# Designing an antibody Fv against a DUF2492 family protein

The surface that this binder covers is mixed. Part of it is helical and rich in polar and charged side chains, part is a loop that follows a helix, and part is a strand region ending in a proline-containing loop. It belongs to a DUF2492 family protein from Candidatus Schmidhempelia bombi, and the sequence shown may be one domain of it. The structures are models, and every shift in binding described here is a computed forecast, not a laboratory result.

Target sequence: MSHELCLFLIFKYLTKRYKMTSIHGHEVIAMIQENHYQNDKELLEHMNQKFGEHAKFHTCSQSNLSAYELICFLQRRGKVVTTENNVLAINPQRICSH

Starting binder, heavy chain (HC) then light chain (LC): VH: QVQLKESGPGLVAPSQSLSITCTVSGFSLTDYSVNWVRQPPGKGLEWLGMINFFGNTGYNSALKSRLSISKDNSKSQVFLKMNSLHTDDTARYYCARLGRGGSFYWGQGTTLTVSS VL: DIQMTQSPASLSASVGETVTITCRASGNIDNVLAWYQQKQGKSPQLLVYYASFLLDGVPSRFSGSGSGTQYSLKINSLQPEDFGSYYCQHLYSTPLTFGGGTKLEIK

The predicted pose of the binder on its target:
Amino acid sequence: MSHELCLFLIFKYLTKRYKMTSIHGHEVIAMIQENHYQNDKELLEHMNQKFGEHAKFHTCSQSNLSAYELICFLQRRGKVVTTENNVLAINPQRICSH
Amino acid sequence: QVQLKESGPGLVAPSQSLSITCTVSGFSLTDYSVNWVRQPPGKGLEWLGMINFFGNTGYNSALKSRLSISKDNSKSQVFLKMNSLHTDDTARYYCARLGRGGSFYWGQGTTLTVSS
Amino acid sequence: DIQMTQSPASLSASVGETVTITCRASGNIDNVLAWYQQKQGKSPQLLVYYASFLLDGVPSRFSGSGSGTQYSLKINSLQPEDFGSYYCQHLYSTPLTFGGGTKLEIK
């Protein structure tokens, strides 16, 4: 997953308002902490099942992200790391309290 | 509050089949995987298999031919089946959910004795 | 499949001593490792997750460390309630295998 592409997508969404049904990125962090994901595709599919394919996500600094864009953002910020075997993990030292 | 509770037959004859039910509460089976682990008397923990939030399963390779895991999301139940029981299958059987940092929330476990 | 080799298999120590239990993985598990304590007749209880983070409520005399394939659980100033069995488990990839366990007995 390209960091430059993730940055472009995040920048395009900086001016958008949060929606009432927007899901906070902390819910996705909790999913990764509490399940084993073999790769980011598996996480993406689970997010689609849990929240719907067209769900939007936000963080403290970003809004109107797709599931894919949120995963990219969390990886870019070092909160989600991909291991050598493509397994997703959370770096607990990078989790903000809010 | 997250809880898992195992329920099984207690005593089964060799060559018969085991069926154990894990009833969960405090979470949805569409959100979390459930794992099965056993512990023979006086011995260590052995991972048996899992069923994930999609219903996909994985099994301990040594036991794969005899194991089947399934679930009913609406009843909050996960089922472990094991065929062709041997006395070595005598153990305490646990169901467990992943929790913080890739660790388990454990059920209380249920004892299976395989004896003629 | 990644195997976990845990040592020692048993350990006797006195109250107040410091003990160390080790686990070696047969391949890199990137700190995706938990440590459990099990009292006789009870379910295992989580102590440490992600190799080094203590579960809330676990006494600070417990600490986990390691990386790659080598991991340790250290218990400083051993207390009577600390004896029992200890297990590591990797959760890096299925199968989610356990170490063989360490029985900690108080002298």

Residues marked HC or LC belong to the binder, and numbering simply runs along each chain as shown. In the starting model, HC covers the target's Glu34, Asn35 and His36 and the helix from Glu42 to Gln49. HC Phe53 and HC Phe54 lie against that helix, and HC Asn52 hydrogen-bonds to Glu42. LC covers Thr83, Asn85, Pro92 and Gln93, mainly through LC Tyr50, LC Phe53 and LC Tyr92. Each candidate below is compared with the working design, meaning the best one so far.

## 1. HC Gly99Phe / LC Asp30Glu

What happens when HC Gly99, in the third heavy-chain loop, becomes Phe while LC Asp30, in the first light-chain loop, becomes Glu?

Prediction: the candidate comes out ahead and becomes the working design. HC Gly99 only grazes target Gln33 and Glu34, whereas HC Phe99 packs against Glu34. LC Asp30 has slight contact with target Thr83 and Glu84. LC Glu30 packs against both, and its side chain hydrogen-bonds to the backbone of Glu84, despite the like charge nearby. The longer acid probably reaches the target more fully, but the two mutations cannot be credited separately.

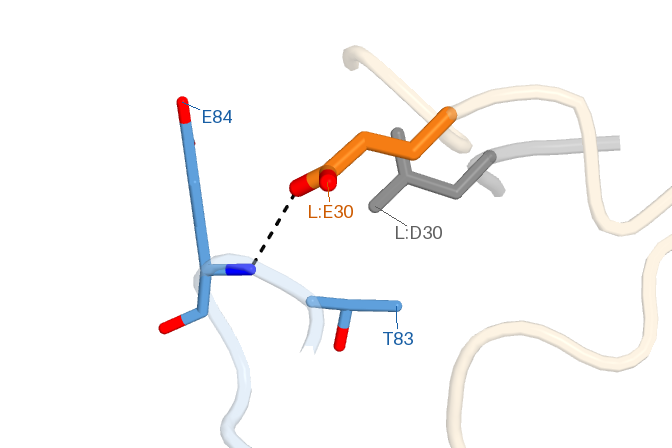
LC Asp30Glu beside target Thr83 and Glu84, with the old side chain gray, the new one orange and the target's residues blue. Only one of the repeated predictions is pictured each time, with dashes for its possible hydrogen bonds; the text goes by what most predictions agree on, which may be fewer bonds.

## 2. HC Leu98Thr

HC Leu98 sits in the third heavy-chain loop. How does a smaller, more polar Thr compare there?

Prediction: this candidate is predicted to bind worse, so the working design stays. HC Leu98 packs against target Glu34 and Asn35. The model does not place HC Thr98 reliably enough for its contacts to be read. A likely reason is the loss of hydrophobic surface, at least with the neighbors present here.

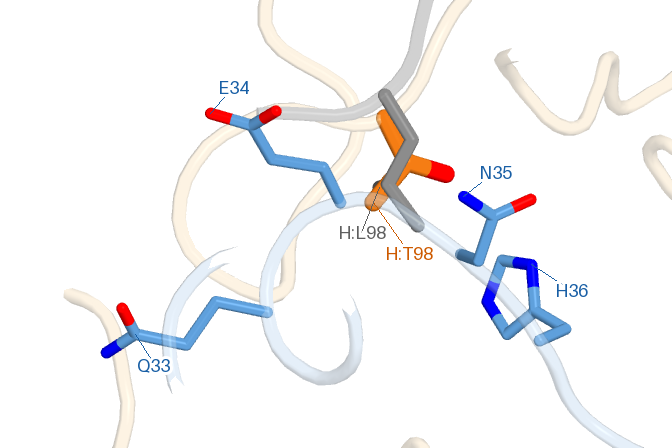
HC Leu98Thr near target Gln33, Glu34, Asn35 and His36.

## 3. HC Phe54Val / HC Arg100Tyr / LC Leu96Met

Three loop positions change at once: one in the second heavy-chain loop and one in the third loop of each chain. Does the set help or hurt?

Prediction: predicted affinity falls sharply, and the working design is kept. Before the change, HC Phe54 packs against target Glu42, Glu45, His46 and Gln49. HC Arg100 lightly touches Gln33 and Glu34, and LC Leu96 lightly touches His36. None of the replacements has a dependable position in the model. Losing the positive charge of HC Arg100 near acidic Glu34 may contribute, but nothing here separates the three mutations.

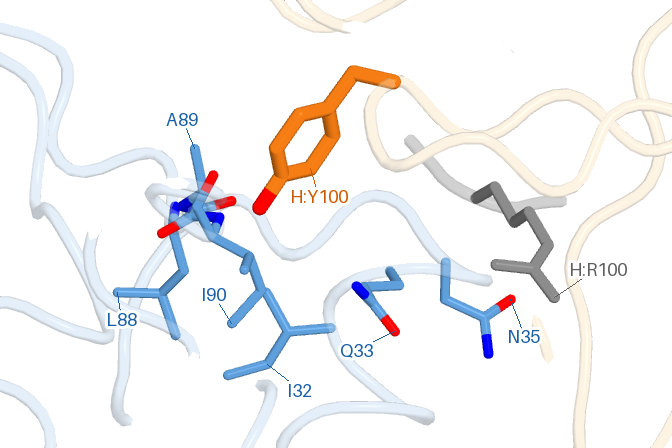
HC Arg100Tyr, laid onto the earlier design's pose, near target Ile32, Gln33, Asn35, Leu88, Ala89 and Ile90.

## 4. HC Gly58Phe

HC Gly58, in the second heavy-chain loop, has no side chain to offer. What does a large aromatic ring do in its place?

Prediction: the candidate is predicted to bind better, and HC Phe58 joins the working design. HC Gly58 makes no lasting contact with the target, while HC Phe58 packs against target Gln38. Elsewhere, the side chain of LC Tyr92 gives up a hydrogen bond to the backbone of Asn85. The gain plausibly comes from the surface that the ring adds.

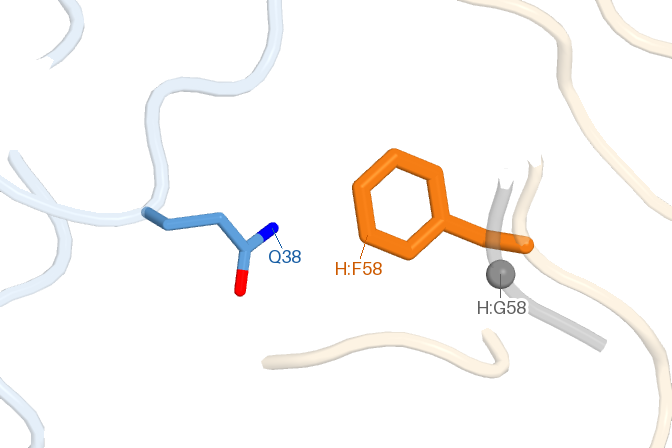
HC Gly58Phe beside target Gln38.

## 5. HC Asp31Glu

HC Asp31 lies in the first heavy-chain loop. Does it matter if the same negative charge sits on a side chain one carbon longer?

Prediction: the candidate lands far behind, leaving the working design unchanged. The backbone of residue 31 hydrogen-bonds to target Asn35 in both models, but HC Asp31 also packs against Lys50 and HC Glu31 does not. HC Met50 gains packing on His36. Against that, HC Phe54 loses its packing on Gln49, and the backbones of LC Leu91 and LC Tyr92 lose hydrogen bonds to His36 and Asn85. Since the charge is unchanged, the extra length is the likelier problem.

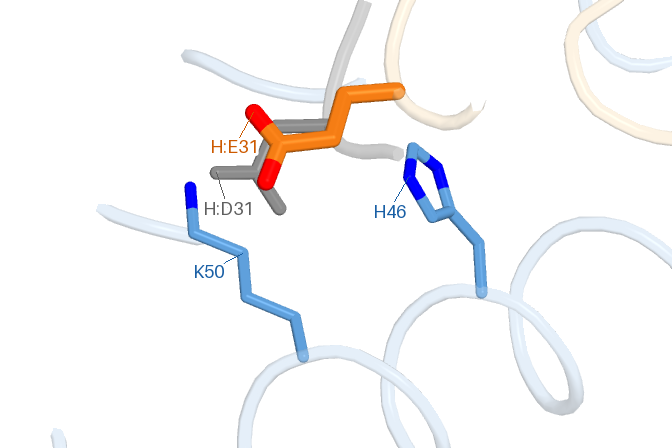
HC Asp31Glu near target His46 and Lys50.

## 6. HC Ser33Ile / HC Leu98Thr / LC Val32Leu

HC Leu98Thr returns, now joined by Ile in the first heavy-chain loop and Leu in the first light-chain loop. How does the trio fare?

Prediction: the candidate comes out ahead, and all three mutations are carried forward. HC Ser33 hydrogen-bonds to target Asn35 through both backbone and side chain. HC Ile33 keeps the backbone bond and packs against His36. HC Leu98 gives up its packing on Glu34 and Asn35, and the side chain of HC Thr98 hydrogen-bonds to the backbone of Glu34 instead. LC Leu32, like LC Val32, touches the strands only lightly, now including Val87. The added hydrophobic surface of HC Ile33 may help, but the gain belongs to the set.

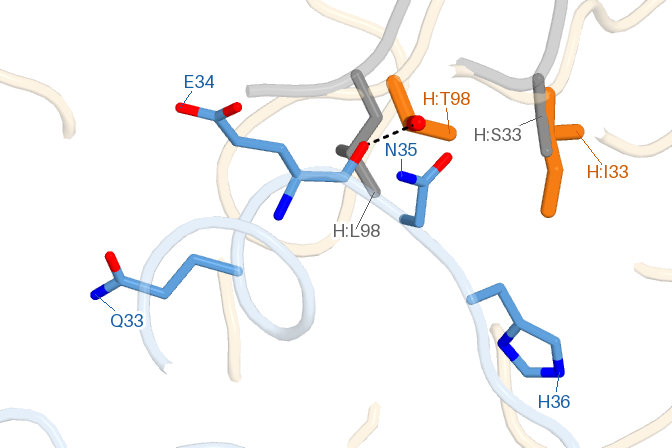
HC Leu98Thr and HC Ser33Ile near target Gln33, Glu34, Asn35 and His36.

## 7. LC Phe53Ala

LC Phe53 is in the second light-chain loop. How much does its ring matter if Ala replaces it?

Prediction: predicted affinity stays about level, and the working design keeps Phe. LC Phe53 packs against target Pro92 and Gln93, while LC Ala53 still packs against Pro92. The ring appears to add little beyond what a small nonpolar side chain already provides.

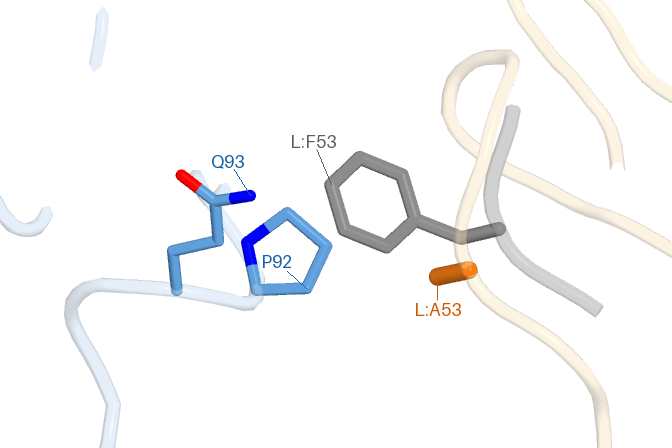
LC Phe53Ala beside target Pro92 and Gln93.

## 8. HC Phe99Asn

What if the Phe now at HC 99 gives way to the smaller, polar Asn?

Prediction: the candidate is predicted to bind much worse, and the working design does not change. HC Phe99 packs against target Glu34, whereas HC Asn99 cannot be placed with confidence. Losing that one patch of packing does not account for so large a fall, and the contacts offer no better explanation.

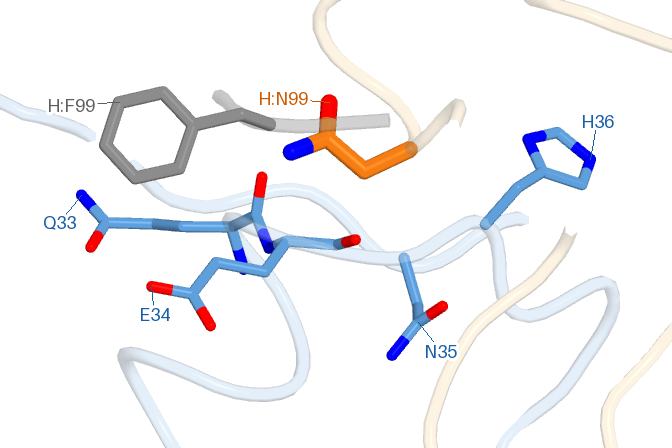
HC Phe99Asn, laid onto the earlier design's pose, near target Gln33, Glu34, Asn35 and His36.

## 9. LC Tyr92Arg

LC Tyr92 sits in the third light-chain loop, close to acidic Glu84 on the target. Is Arg an improvement or a setback?

Prediction: predicted affinity drops a long way, so LC Tyr92 remains. LC Arg92 still packs against target Thr83 and Asn85, and its side chain adds a hydrogen bond to Thr83. The backbone hydrogen bond to Asn85 disappears, however. LC Leu91 gains packing on His36, while HC Phe58 loses Gln38 and LC Phe53 loses Gln93. Replacing a neutral aromatic ring with a flexible charged chain probably suits this spot poorly.

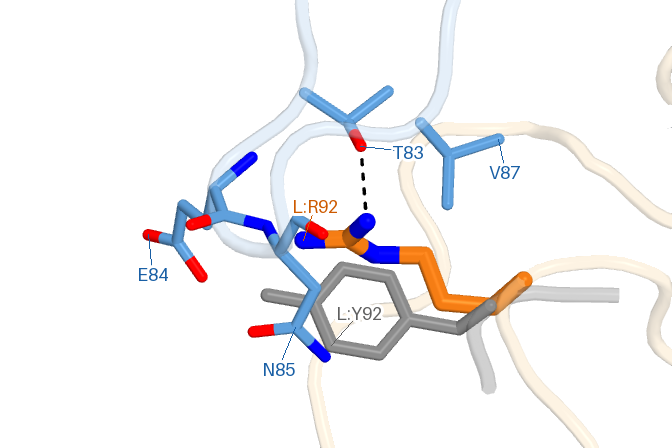
LC Tyr92Arg near target Thr83, Glu84, Asn85 and Val87.

## 10. LC Tyr49Trp

LC Tyr49 belongs to the framework, just before the second light-chain loop. What does the larger Trp do?

Prediction: the candidate falls far behind, and the working design stands. LC Tyr49 only brushes target Pro92, while LC Trp49 packs against it. The side chain of LC Tyr92 also gains a hydrogen bond to the backbone of Asn85. In exchange, the backbone of LC Tyr92 loses its own bond to Asn85, and the backbone of HC Thr30 loses one to Gln49. The extra bulk may disturb the surrounding fit.

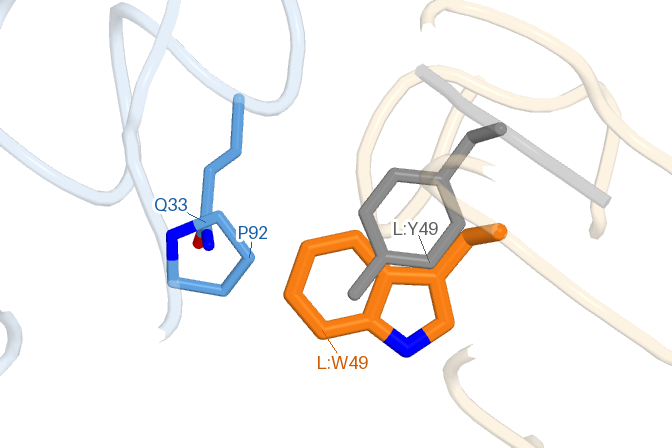
LC Tyr49Trp near target Gln33 and Pro92.

## 11. HC Asn52Tyr

HC Asn52, in the second heavy-chain loop, is small and polar. Would an aromatic residue serve better or worse?

Prediction: it is predicted to bind far worse, and HC Asn52 is retained. The side chain of HC Asn52 hydrogen-bonds to target Glu42. HC Tyr52 packs against Glu42 and His36, and its side chain hydrogen-bonds to the backbone of His36. The added packing does not compensate, perhaps because acidic Glu42 loses its polar partner.

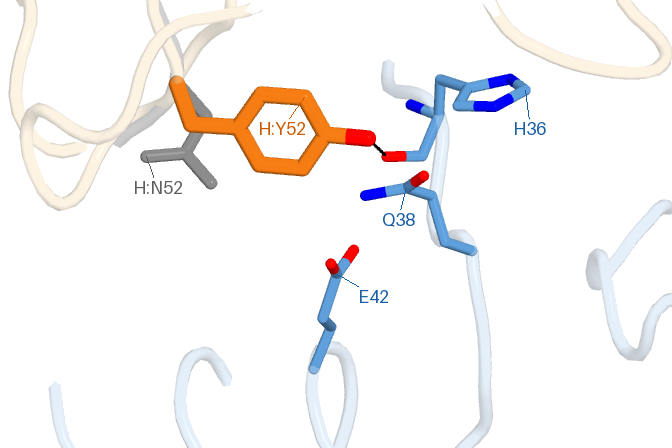
HC Asn52Tyr near target His36, Gln38 and Glu42.

## 12. HC Asp31Tyr / LC Glu30Leu / LC Tyr49Phe

Here two polar side chains become more hydrophobic and an acid becomes an aromatic. Where does that leave the candidate?

Prediction: well behind, with the working design untouched. HC Tyr31 keeps the backbone hydrogen bond to target Asn35 and packs against His46 and Lys50. LC Leu30 loses the packing on Thr83 and the bond to the backbone of Glu84, and merely grazes Pro92. LC Phe49 has no steady contact. HC Phe54, HC Phe58 and LC Asn31 gain packing on Glu42, His36 and Pro92. Meanwhile, HC Thr30 loses its backbone bond to Gln49, HC Tyr32 its side-chain bond to Glu34, and HC Ile33 its packing on His36. Leu's inability to hydrogen-bond may contribute, but the three mutations remain entangled.

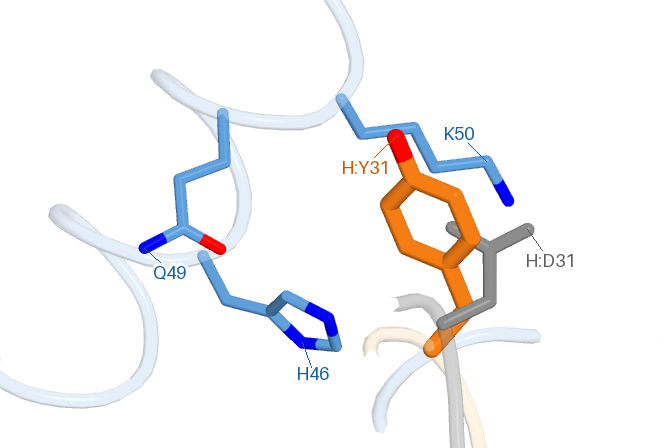
HC Asp31Tyr near target His46, Gln49 and Lys50.

## 13. HC Phe99Gly

This mutation returns HC 99 to its starting residue while keeping everything else gained since. Which residue does the present design prefer?

Prediction: Gly comes out ahead, and the working design now carries it. HC Phe99 packs against target Glu34, while HC Gly99 only skims Gln33 and Glu34. Its neighbors do more: the side chain of HC Thr98 hydrogen-bonds to Asn35, and HC Arg100 forms both a backbone hydrogen bond and a salt bridge with Glu34. HC Tyr32 loses its side-chain bond to Glu34. Removing the bulky ring probably leaves room for the oppositely charged HC Arg100 to engage Glu34.

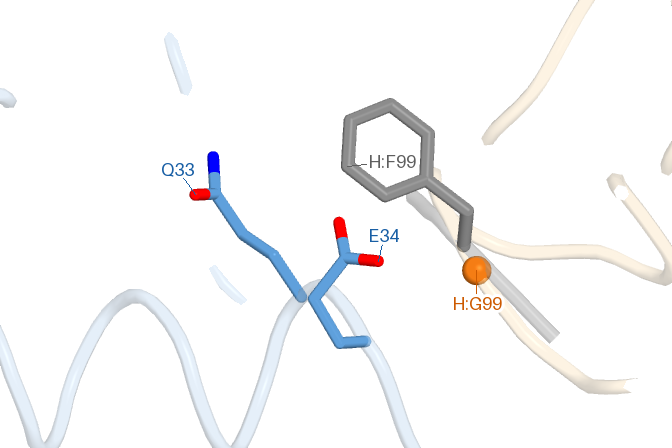
HC Phe99Gly near target Gln33 and Glu34.

## 14. HC Thr30His / HC Phe53Lys / LC Tyr50Val

What follows from changing three contact residues together, two on HC and one on LC?

Prediction: predicted affinity plunges, and none of the three is adopted. The backbone of HC Thr30 hydrogen-bonds to target His46 and Gln49. HC Phe53 packs against Asn35, Tyr37, Glu42 and His46. LC Tyr50 packs against Ala89, Ile90 and Pro92, and its side chain hydrogen-bonds to the backbone of Ile90. No replacement is placed with confidence. Val cannot supply the hydrogen bond made by Tyr, which may be part of the loss, but the shares are unknown.

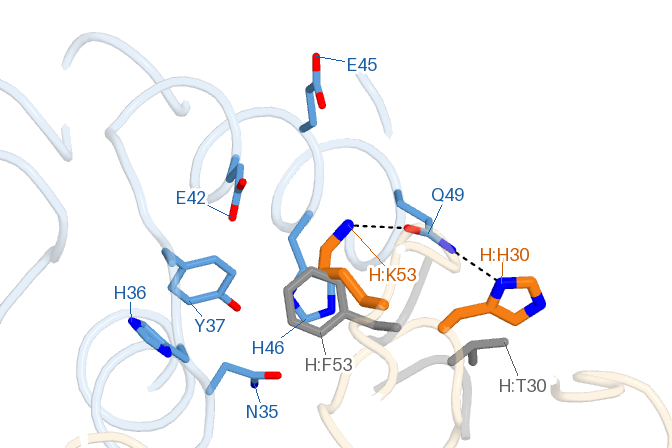
HC Phe53Lys and HC Thr30His near target Asn35, His36, Tyr37, Glu42, Glu45, His46 and Gln49.

## 15. HC Asp31Gln / LC Tyr50Leu

Can HC 31 do without its charge while LC 50 does without its aromatic ring?

Prediction: the pair is predicted to bind far worse, and the working design holds. The backbone of HC Gln31 hydrogen-bonds to target His46 rather than Asn35. LC Leu50 has no steady contact, so the packing on Ala89, Ile90 and Pro92 and the bond to the backbone of Ile90 are gone. The salt bridge between HC Arg100 and Glu34 is lost as well. Leu's lack of a polar group may matter, though the two mutations are not tested apart.

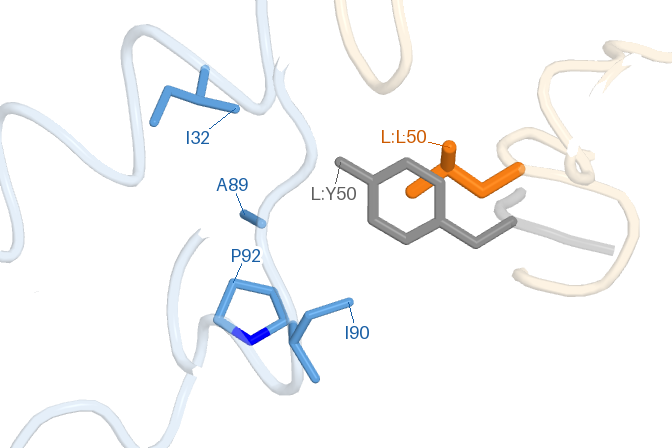
LC Tyr50Leu near target Ile32, Ala89, Ile90 and Pro92.

## 16. HC Phe54Leu

HC Phe54 lies against the target's helix. Is a smaller hydrophobic side chain enough there?

Prediction: the candidate roughly ties with the working design, which is kept. HC Phe54 packs against target Glu45, His46 and Gln49, and HC Leu54 keeps only Glu45. Two gains appear nearby: a salt bridge from HC Asp31 to Lys50, and a hydrogen bond from the backbone of HC Phe53 to Gln49. These may offset the lost packing.

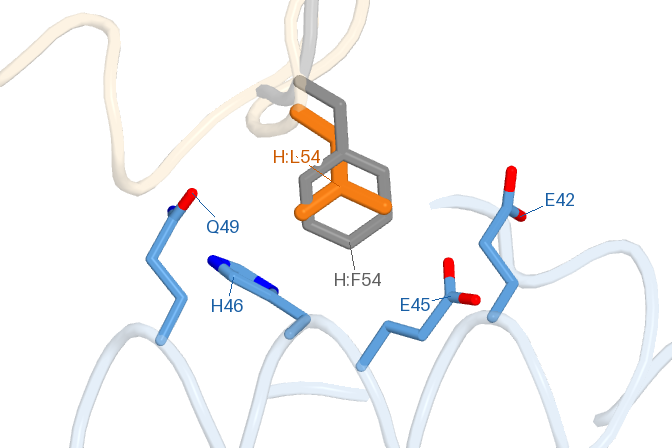
HC Phe54Leu near target Glu42, Glu45, His46 and Gln49.

## 17. HC Phe53His / LC Glu30Leu

HC Phe53 becomes His, and LC Glu30 becomes Leu. What is the combined effect?

Prediction: the candidate trails by a wide margin, and the working design remains. HC Phe53 packs against target Asn35, Tyr37, Glu42 and His46. LC Glu30 packs against Thr83 and Glu84 and hydrogen-bonds to the backbone of Glu84. Neither new side chain has a trustworthy position. His is smaller and more polar than Phe, so it may pack less well, but LC Leu30 could be equally responsible.

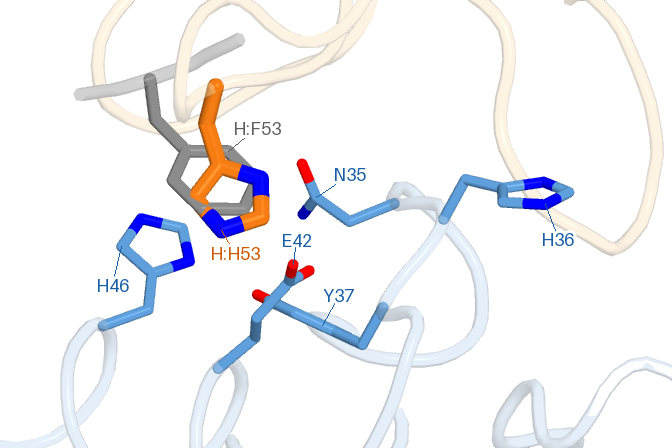
HC Phe53His near target Asn35, His36, Tyr37, Glu42 and His46.

## 18. HC Gly99Arg

Does a long, positively charged side chain at HC 99 help beside the target's Glu34?

Prediction: the candidate comes out behind, and HC Gly99 stays. HC Arg99 packs against target Glu34, and HC Ile33 gains packing on Asn35. HC Thr98, however, loses its bond to Asn35, and HC Arg100 loses both its backbone bond and its salt bridge to Glu34. The new Arg probably crowds out the one already serving Glu34.

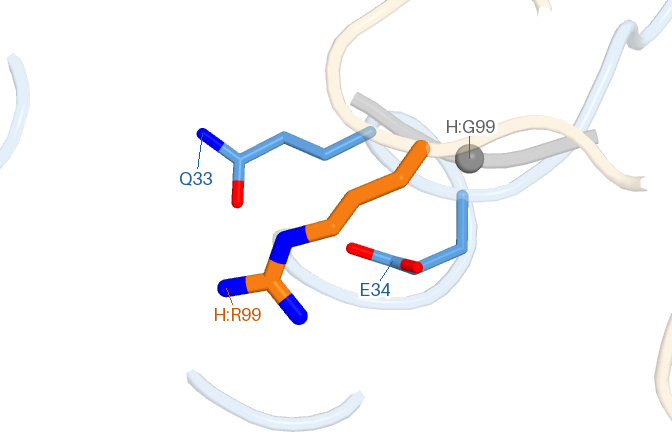
HC Gly99Arg near target Gln33 and Glu34.

## The final design

The best design overall is the one set by HC Phe99Gly. It differs from the start by HC Ser33Ile / HC Gly58Phe / HC Leu98Thr / LC Asp30Glu / LC Val32Leu, and it is predicted to bind far better than the start.

Final binder, HC then LC: VH: QVQLKESGPGLVAPSQSLSITCTVSGFSLTDYIVNWVRQPPGKGLEWLGMINFFGNTFYNSALKSRLSISKDNSKSQVFLKMNSLHTDDTARYYCARTGRGGSFYWGQGTTLTVSS VL: DIQMTQSPASLSASVGETVTITCRASGNIENLLAWYQQKQGKSPQLLVYYASFLLDGVPSRFSGSGSGTQYSLKINSLQPEDFGSYYCQHLYSTPLTFGGGTKLEIK

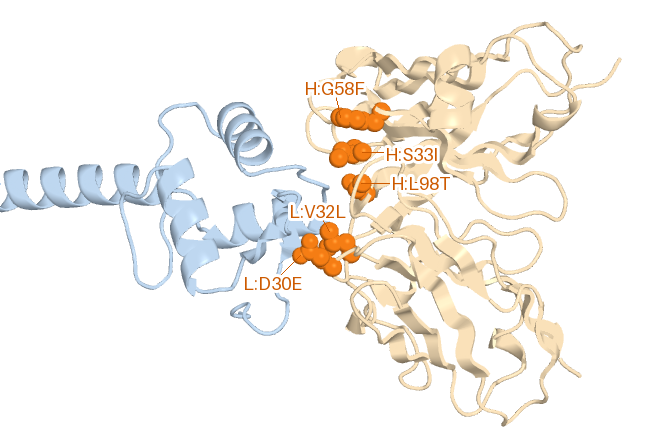
The whole final complex, target pale blue and binder pale orange, with the side chains that differ from the start as orange spheres.

## What this target wants from a binder

Against the target's helix, the predictions favor an aromatic residue at HC 53, although its replacements were tried only alongside other mutations. HC 54 needs a hydrophobic side chain, and Leu does about as well as Phe. HC 52 should stay a small polar Asn facing Glu42, and HC 31 should stay Asp, since even Glu is predicted to be much worse. Phe at HC 58 is a clear predicted gain over Gly.

Around Glu34, the predictions favor a positive charge at HC 100 with Gly beside it at HC 99, where bulky Phe and Arg both do less well. Ile at HC 33, Thr at HC 98 and Leu at LC 32 succeed as a set. Thr98 alone falls behind in an earlier background, so it should not be copied in isolation.

On the strand side, Tyr suits LC 92, and framework LC Tyr49 is best not enlarged to Trp. Tyr at LC 50 and Glu at LC 30 look worth keeping, though neither was tested alone. LC 53 is forgiving, with Ala nearly matching Phe. Above all, avoid adding bulk or charge where it could displace a neighbor that already holds the target.